Engineer: How does an antibody grip a surface rich in serine, asparagine and exposed backbone, when water already makes good hydrogen bonds with all of them? That is the problem at this site on a fungal killer toxin Kp4 domain-containing protein.

The target sequence is: MHFTTLIASAVLALGVSAEGINCHGSSNCANAGFKLTGLLRTAQDLNDNKWYYNGQHIACWQALDKTGFCAFLQNTGGLPGKDIKKLLQELVNHGCAKCGSVPAFYPSDNDIKSHGMLTVNYVSKTNCNGLC

The starting antibody Fv is: VH: QVQLVQSGAEVKKPGASVKVSCKVSGYTFLSYEIHWVRQAPGKGLEWMGGFEPIFSDAIYAQKFQGRVTMTEDTSTDTAYMELSSLRSEDTAVYYCATEDWLSPIKGALDPWGRGTLVTVSS VL: QSALTQPPSASGSPGQSVTISCTGTSSDIGGYNFVSWYQQHPGKAPKLMIYEVSKRPSGVPDRFSGSKSGNTASLTVSGLQAEDEADYYCSSFVVGEDIFVFGTGTKVTVL

In silico complex, binder last:
Amino acid sequence: MHFTTLIASAVLALGVSAEGINCHGSSNCANAGFKLTGLLRTAQDLNDNKWYYNGQHIACWQALDKTGFCAFLQNTGGLPGKDIKKLLQELVNHGCAKCGSVPAFYPSDNDIKSHGMLTVNYVSKTNCNGLC
Amino acid sequence: QVQLVQSGAEVKKPGASVKVSCKVSGYTFLSYEIHWVRQAPGKGLEWMGGFEPIFSDAIYAQKFQGRVTMTEDTSTDTAYMELSSLRSEDTAVYYCATEDWLSPIKGALDPWGRGTLVTVSS
Amino acid sequence: QSALTQPPSASGSPGQSVTISCTGTSSDIGGYNFVSWYQQHPGKAPKLMIYEVSKRPSGVPDRFSGSKSGNTASLTVSGLQAEDEADYYCSSFVVGEDIFVFGTGTKVTVL
Repeated sequence: MHFTTLIASAVLALGVSAEGINCHGSSNCANAGFKLTGLLRTAQDLNDNKWYYNGQHIACWQALDKTGFCAFLQNTGGLPGKDIKKLLQELVNHGCAKCGSVPAFYPSDNDIKSHGMLTVNYVSKTNCNGLC
Repeated sequence: QVQLVQSGAEVKKPGASVKVSCKVSGYTFLSYEIHWVRQAPGKGLEWMGGFEPIFSDAIYAQKFQGRVTMTEDTSTDTAYMELSSLRSEDTAVYYCATEDWLSPIKGALDPWGRGTLVTVSS
Repeated sequence: QSALTQPPSASGSPGQSVTISCTGTSSDIGGYNFVSWYQQHPGKAPKLMIYEVSKRPSGVPDRFSGSKSGNTASLTVSGLQAEDEADYYCSSFVVGEDIFVFGTGTKVTVL
């Protein structure tokens, strides 16, 4: 009887924190109803060519009391919706479930001091100037 | 190192307003929340409200709704709490305290300012 | 939201242990693992001793420990030292409402 050992290469997708991506945020990010994947799905309706600037609520999950979770830019020169969608996808791919930040020029230049970042975090007063 | 430096003690008459300051240093990109907690003499801690500098938005405890305003001047990194229509019951030490979005410490306030005594008397 | 209930005082001798309870509801202590404990010496600001029920910030000795069961959290201070004589406050953070609820406070006396 010939025993053939199959060597299966276990490709473990290492959930290593990428340079400059983090999944941190407010303590409210423990909210059981909010999921980053849901926000990403809502964000698919963003106009690719519309520009967003720092502090704007780009896409939000809004609770009945108008608190919620939004994507917004910090320390950027602005970004178009196409780049917002790409960066939100990078947060999900990294393994963030709720909140987090990704450098605006990820992955080519992760210096957030120079280029800023896209953040998903708790917002005490959503204004839905973007998508809800 | 994060530091919170509060303004000095104040004495006020009933019906006046007080504005306490808290200079915040050691954070970047406004990635924190600032909270105000007061303590009347010999009493416990009472949360008054919280403020999000990045959006200039506040949530106030129901008890203080309509009398309290929380703001921040981001050019000087100085937070303010203004309490109007003061009464003798408002005599307390007023603390600022923070939650750091980037810190592993969650659901808690760290660090705290030293406190500002506000005395309301006729 | 009502304050969390703590005993007004607790005491122990040097080297002994003291346990302080903090009772809330299913909407705060029972609903979230965001329980913290603060130590306050007279004339000083509160100092964070425990967060997330049982975690210690850097620099807090391991003789301070926390736990919870149901709607009640507990702080245990073992190996009591004179400097542990202080007021202790529990706190609960309520997710989704962005509020902190504090306990009524416990004065710990070291005999």

Analyst: In general, it has to replace the water it displaces with well-placed polar partners and fit closely against any nonpolar surface. The structures and binding effects here are computational predictions, with no experimental measurements behind them. Numbering is sequential along each chain, and antibody residues are marked VH or VL.

Engineer: Tell me whether VH Lys106Arg, in CDR-H3, leaves binding better or worse than the starting design.

Analyst: Worse, by prediction. The lysine hydrogen-bonds to the backbone of target Gly25. Arginine keeps that bond and rests against target His24 and Gly25, while the backbone of VH Leu102 gains a bond to His24. These added contacts don't explain the decline. The starting design remains the template, meaning the best design so far, on which each variant is built.

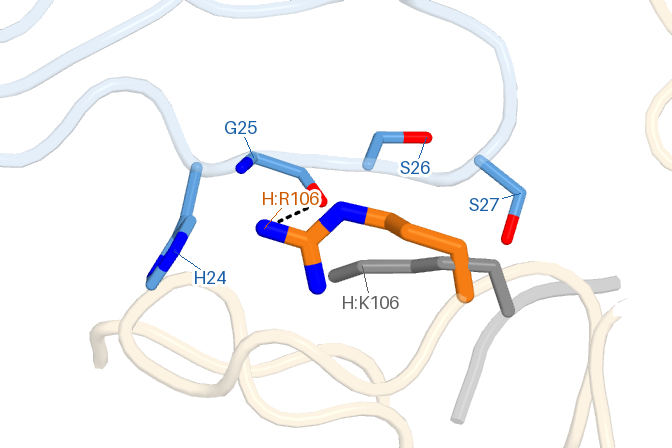
VH Lys106Arg, with the old side chain in gray, the new one in orange, and target His24, Gly25, Ser26 and Ser27 in blue. In every panel, a dashed line is a polar contact in that particular model; some don't hold up in repeat predictions, and the text doesn't count them.

Engineer: Following VH Ser31Leu, in CDR-H1, how does the variant compare with the template?

Analyst: It is predicted to bind far worse. Serine only grazes target Gln74 and Met117, whereas leucine presses against both. A bulky nonpolar group may crowd this spot or shield the glutamine's amide from water without offering it a partner. Serine stays.

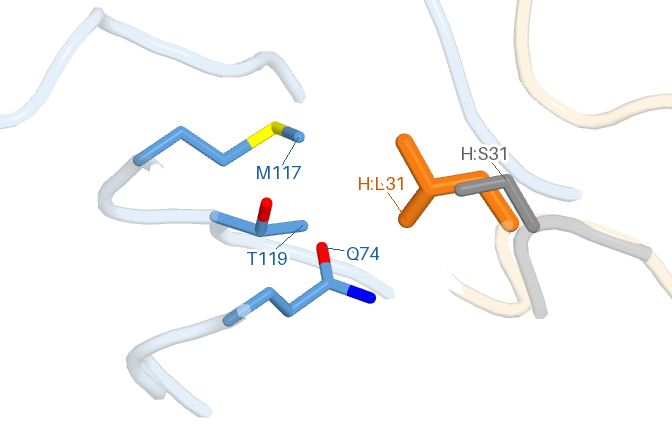
VH Ser31Leu beside target Gln74, Met117 and Thr119.

Engineer: Is VH Ile54Phe+Leu102Phe harmful or helpful?

Analyst: Helpful, the predictions suggest. In CDR-H2, VH Ile54 contacts target Gln74, and phenylalanine extends that contact to Gly55 and Phe72. In CDR-H3, VH Leu102 skims target Asn22 and His24, while phenylalanine settles against Met117. Around target Ser124, VH Asp57 gains a hydrogen bond as VH Glu52 loses its bonding and VH Ile59 its packing.

The broad, flat rings plausibly cover the target's nonpolar patches better, though neither edit can be credited alone. Both enter the template.

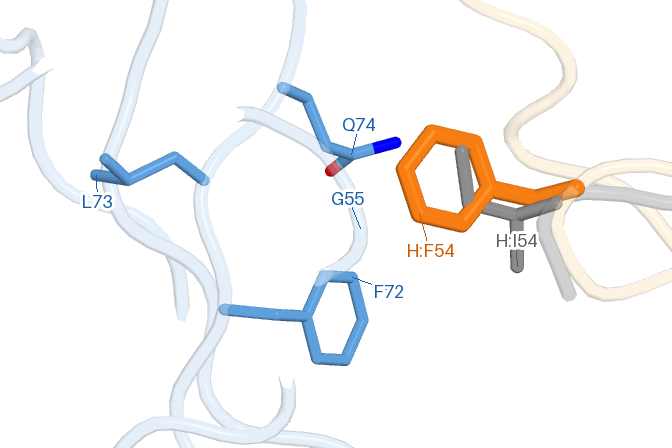
VH Ile54Phe beside target Gly55, Phe72 and Gln74.

Engineer: Say whether VL Phe34Leu, in CDR-L1, hurts or helps binding.

Analyst: It helps predicted binding. Phenylalanine lies against target Ser27 and Ala30, which leucine hardly reaches. Meanwhile, contacts seen in the starting design return: VH Glu99 bonds to the backbone of target Ser27, and VL Val95 meets target Asn31. The smaller side chain may let neighbouring loops seat better around this helical stretch. The edit is carried forward.

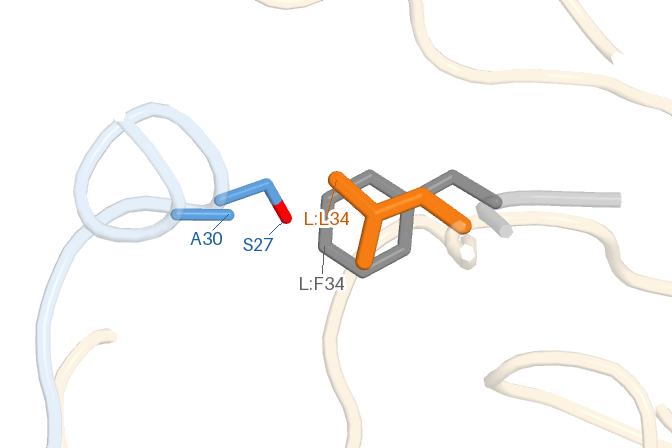
VL Phe34Leu near target Ser27 and Ala30.

Engineer: Does VH Phe54Trp + VL Asp98Tyr hurt binding?

Analyst: Yes, modelled binding suffers badly. Tryptophan covers the same target residues as phenylalanine: Gly55, Phe72 and Gln74. In CDR-L3, tyrosine gives up the aspartate's hydrogen bond to target Asn28 and only brushes it. New packing between VH Lys106 and target Gly25 does not make up the difference. The lost bond, the larger ring at VH 54, or both could be responsible, and neither edit is kept.

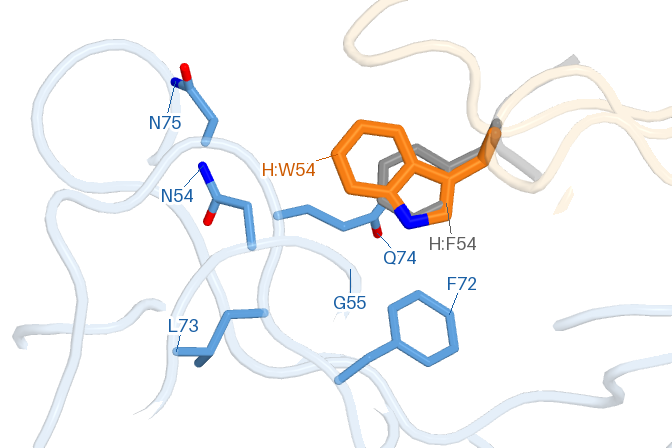
VH Phe54Trp with target Gly55, Phe72, Gln74 and Asn75.

Engineer: Tell me whether VH Phe54Leu+Asp57Thr + VL Asp98Asn leaves binding better or worse than the template.

Analyst: Far worse, as computed. Leucine retains target Phe72 but lets go of Gly55 and Gln74. The polar contacts survive: VH Thr57 still bonds to target Ser124, and VL Asn98 bonds to target Asn28 and also Tyr122. VH Trp101 adds contact with target Ser26. Reduced coverage at VH 54 is a plausible cause, but removing the aspartates' charges may matter too. The template stands.

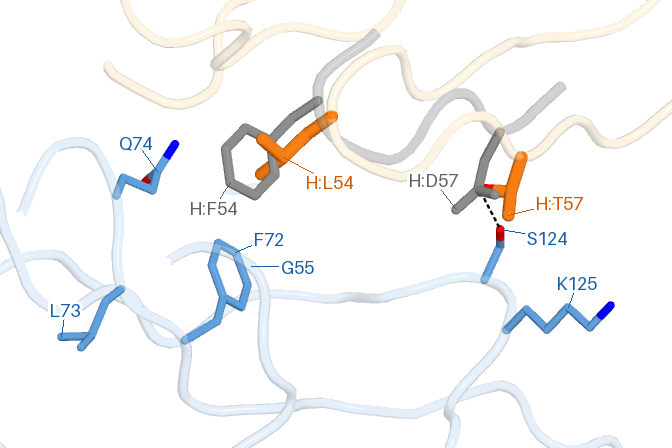
VH Phe54Leu+Asp57Thr with target Gly55, Phe72, Gln74, Ser124 and Lys125.

Engineer: Following VL Phe93Tyr+Asp98Pro, both in CDR-L3, how does binding compare?

Analyst: It is expected to be comparable. Tyrosine keeps the ring against target Ser27 and Asn28 and adds a hydrogen bond to Asn28, while proline loses the aspartate's bond to that residue. The VH Glu99 bond to the target Ser27 backbone and the VL Val95 contact with target Asn31 also disappear. Gains and losses may roughly cancel, with Asn28 simply changing partners. The template is unchanged.

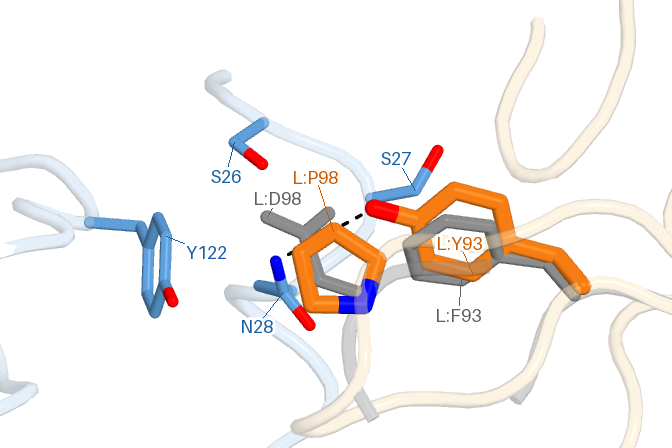
VL Phe93Tyr+Asp98Pro near target Ser27, Asn28 and Tyr122.

Engineer: Is VH Phe54Arg+Phe55Ile+Asp100Gln harmful or helpful?

Analyst: Very harmful, going by the prediction. The variant cannot be placed reliably on the target, so its contacts are unknown. In the template, VH Phe54 and Phe55 together cover target Gly55, His57, Phe72, Gln74 and Val123, while VH Asp100 in CDR-H3 has no consistent partner there. Losing both rings could dismantle that patch, although the aspartate might also support its own loop. All three edits are dropped.

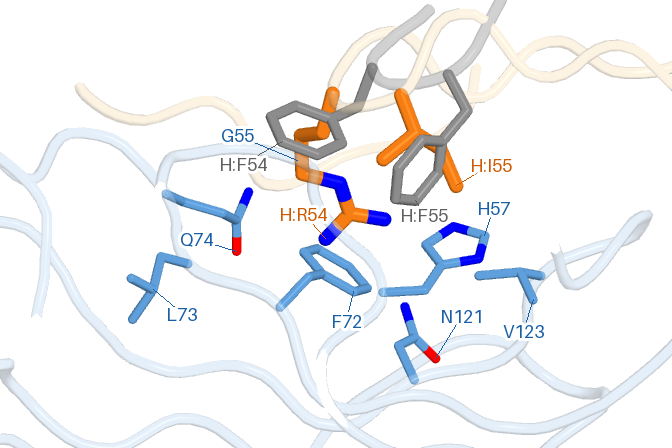
VH Phe54Arg+Phe55Ile with target Gly55, His57, Phe72, Gln74 and Val123.

Engineer: Say whether VH Thr28Asp+Leu30Gly+Pro53Val hurts or helps.

Analyst: It helps, according to the computed binding. None of the original residues holds a steady contact with the target. In CDR-H1, the new VH Asp28 forms a salt bridge with target Lys113. VH Gly30, nearby, and VH Val53, in CDR-H2, still make no lasting contact, and VH Glu99 loses its bond to the target Ser27 backbone.

The charge pair is the most visible explanation, but adding glycine and removing proline also change how loops can bend, so the credit belongs to the set. All three join the template.

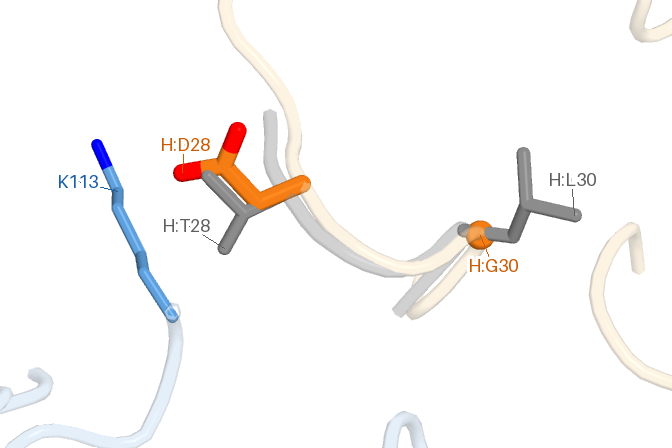
VH Thr28Asp+Leu30Gly shown with target Lys113.

Engineer: Does VH Pro104Gln, in CDR-H3, hurt binding?

Analyst: Yes, it is predicted to. Proline lightly touches target Ala13 and His24, and glutamine keeps only the faint His24 contact. So small a difference explains little; perhaps proline's restricted backbone helps hold the loop in shape. Proline stays.

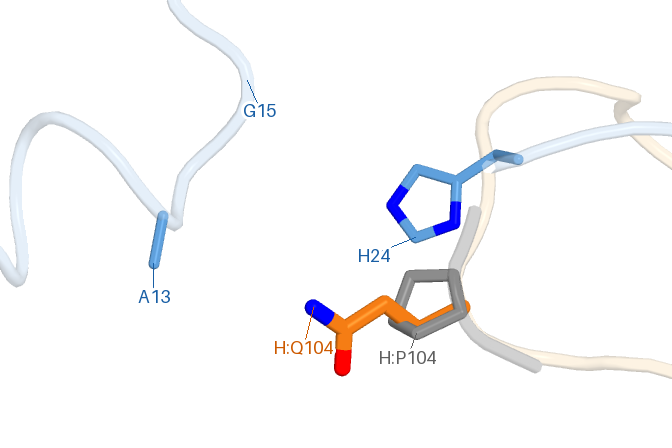
VH Pro104Gln near target Ala13, Gly15 and His24.

Engineer: Tell me whether VH Phe29Asn + VL Gly96Ala leaves binding better or worse.

Analyst: Worse, as modelled. In CDR-H1, VH Phe29 nestles among target Asn75, Ile112, Lys113 and Met117, whereas the small, polar asparagine just reaches Met117. In CDR-L3, alanine loses the backbone hydrogen bond that VL Gly96 makes to target Asn28, possibly because that geometry needs glycine's flexibility. VH Glu99 regains its bond to the target Ser27 backbone, but either loss could outweigh that. Neither edit is adopted.

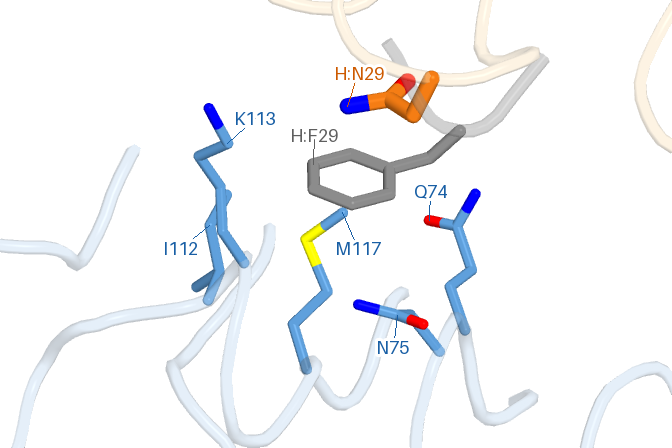
VH Phe29Asn with target Asn75, Ile112, Lys113 and Met117.

Engineer: Following VH Asp28Glu+Phe54Trp+Ser103Asn, how does the variant compare with the template?

Analyst: Its predicted binding is much worse. Glutamate preserves the charge yet loses the salt bridge to target Lys113, suggesting that length matters. Tryptophan contacts target Phe72 and Gln74 but no longer Gly55. VH 103, in CDR-H3, grazes target His24 with either side chain, and VH Glu99 recovers its bond to the target Ser27 backbone.

Both variants with tryptophan at VH 54 fare badly, which casts suspicion on it without isolating it. The template holds.

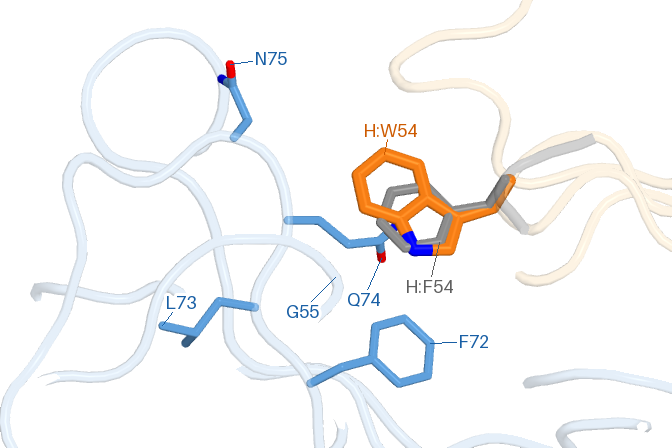
VH Phe54Trp beside target Gly55, Phe72 and Gln74.

Engineer: Is VH Ser31Pro harmful or helpful?

Analyst: Markedly harmful to computed binding. In the current template, this serine hydrogen-bonds to target Gln74, and proline offers only packing there. VH Trp101 also loses contact with target Phe72, although VH Asp28 adds packing against target Lys113 and VH Glu99 bonds to the target Ser27 backbone again. Taken with the leucine result, this suggests that a small polar residue suits the spot; proline may also distort CDR-H1. Serine is retained.

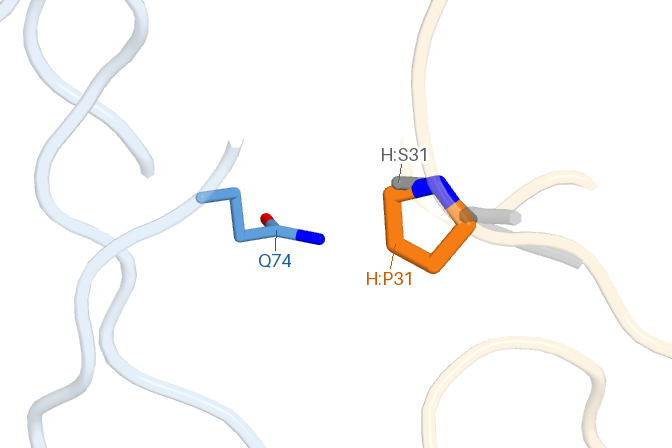
VH Ser31Pro next to target Gln74.

Engineer: Say whether VH Asp57Glu+Phe102Tyr+Ser103Ala hurts or helps.

Analyst: It hurts, in the prediction. Glutamate trades the aspartate's bond to target Ser124 for contact with Lys125, while VH Glu52 and Ile59 return to Ser124. VH Phe102 sits against target Val16 and Met117 in the template; tyrosine keeps Met117, loses Val16, and bonds to target Gln74 and Ser101. Alanine, like serine, scarcely meets target His24.

The new hydrogen bonds may not repay the cost of taking those groups out of water, but the edits cannot be judged separately. None is kept.

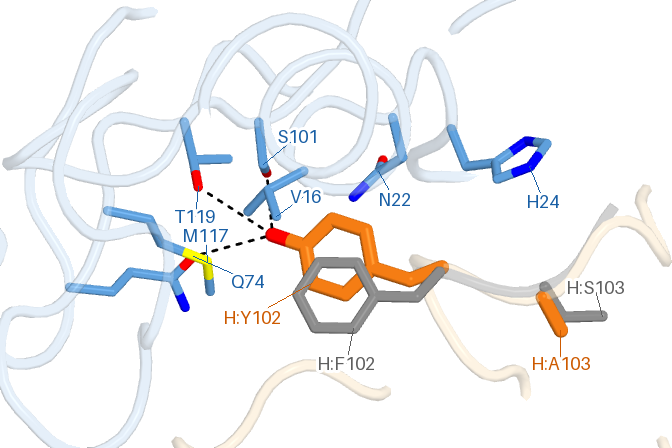
VH Phe102Tyr+Ser103Ala with target Val16, His24, Gln74, Ser101 and Met117.

Engineer: Does VL Phe93Gln+Val95Leu hurt binding?

Analyst: Yes, the expected loss is large. Glutamine replaces the ring's packing against target Ser27 and Asn28 with a hydrogen bond to Ser27. Leucine keeps the valine's contacts with target Asn28 and Ala30 but exchanges Asn31 for Ser27. VH Asp57 also loses its bond to target Ser124. Since the variant with tyrosine at VL 93 holds level, the missing ring is a reasonable suspect, though leucine may contribute. The template stays as it is.

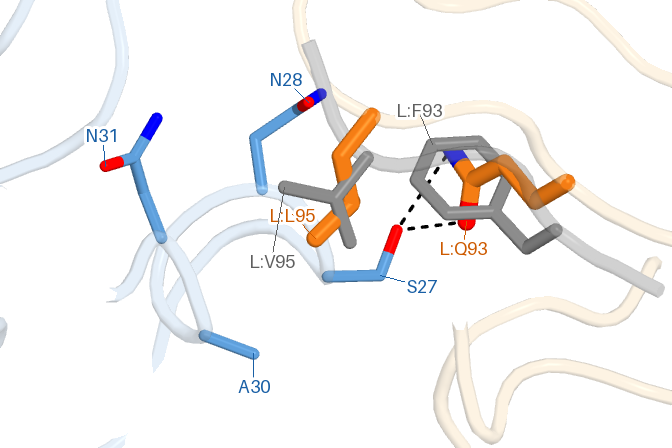
VL Phe93Gln+Val95Leu with target Ser27, Asn28, Ala30 and Asn31.

Engineer: Which design comes out best overall?

Analyst: The one carrying VH Thr28Asp+Leu30Gly+Pro53Val+Ile54Phe+Leu102Phe + VL Phe34Leu. It is predicted to bind far better than the start, and its interface is modelled with confidence.

Its sequence is: VH: QVQLVQSGAEVKKPGASVKVSCKVSGYDFGSYEIHWVRQAPGKGLEWMGGFEVFFSDAIYAQKFQGRVTMTEDTSTDTAYMELSSLRSEDTAVYYCATEDWFSPIKGALDPWGRGTLVTVSS VL: QSALTQPPSASGSPGQSVTISCTGTSSDIGGYNLVSWYQQHPGKAPKLMIYEVSKRPSGVPDRFSGSKSGNTASLTVSGLQAEDEADYYCSSFVVGEDIFVFGTGTKVTVL

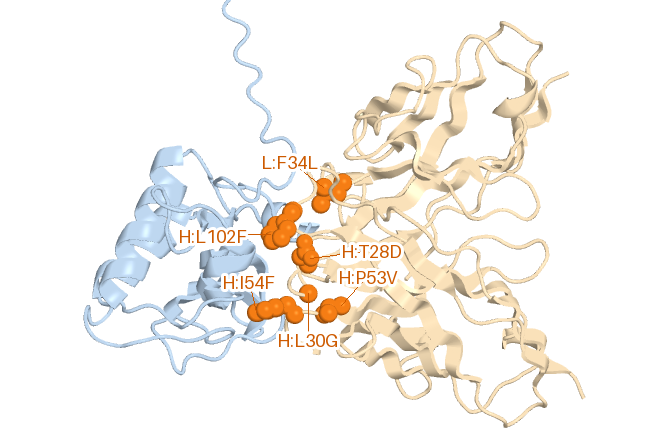
The whole final complex, with the target in pale blue, the antibody in pale orange, and side chains that differ from the start as orange spheres.

Engineer: What does this target want from a binder?

Analyst: The predictions favor aromatic packing combined with closely fitted polar contacts. Phenylalanines supply much of the packing: VH 29 against target Ile112, Lys113 and Met117, VH 54 and 55 around target Phe72, VH 102 against target Val16 and Met117, and VL 93 over target Ser27 and Asn28, with VL Val95 alongside.

For polar contacts, they favor short side chains: VH Asp28 for target Lys113, VH Ser31 for target Gln74, VH Asp57 for target Ser124, and VL Asp98, with the VL Gly96 backbone, for target Asn28. Target Gly25 and Ser27 are held by VH Glu99, Trp101 and Gly107, which no variant alters, together with VH Lys106.

Single edits argue for leucine over phenylalanine at VL 34, and against leucine or proline at VH 31, glutamine at VH 104 and arginine at VH 106. Combined edits argue, less directly, against removing the packing rings, resizing VH Phe54 or lengthening the contacting aspartates. Throughout, an added contact is no guarantee of better predicted binding.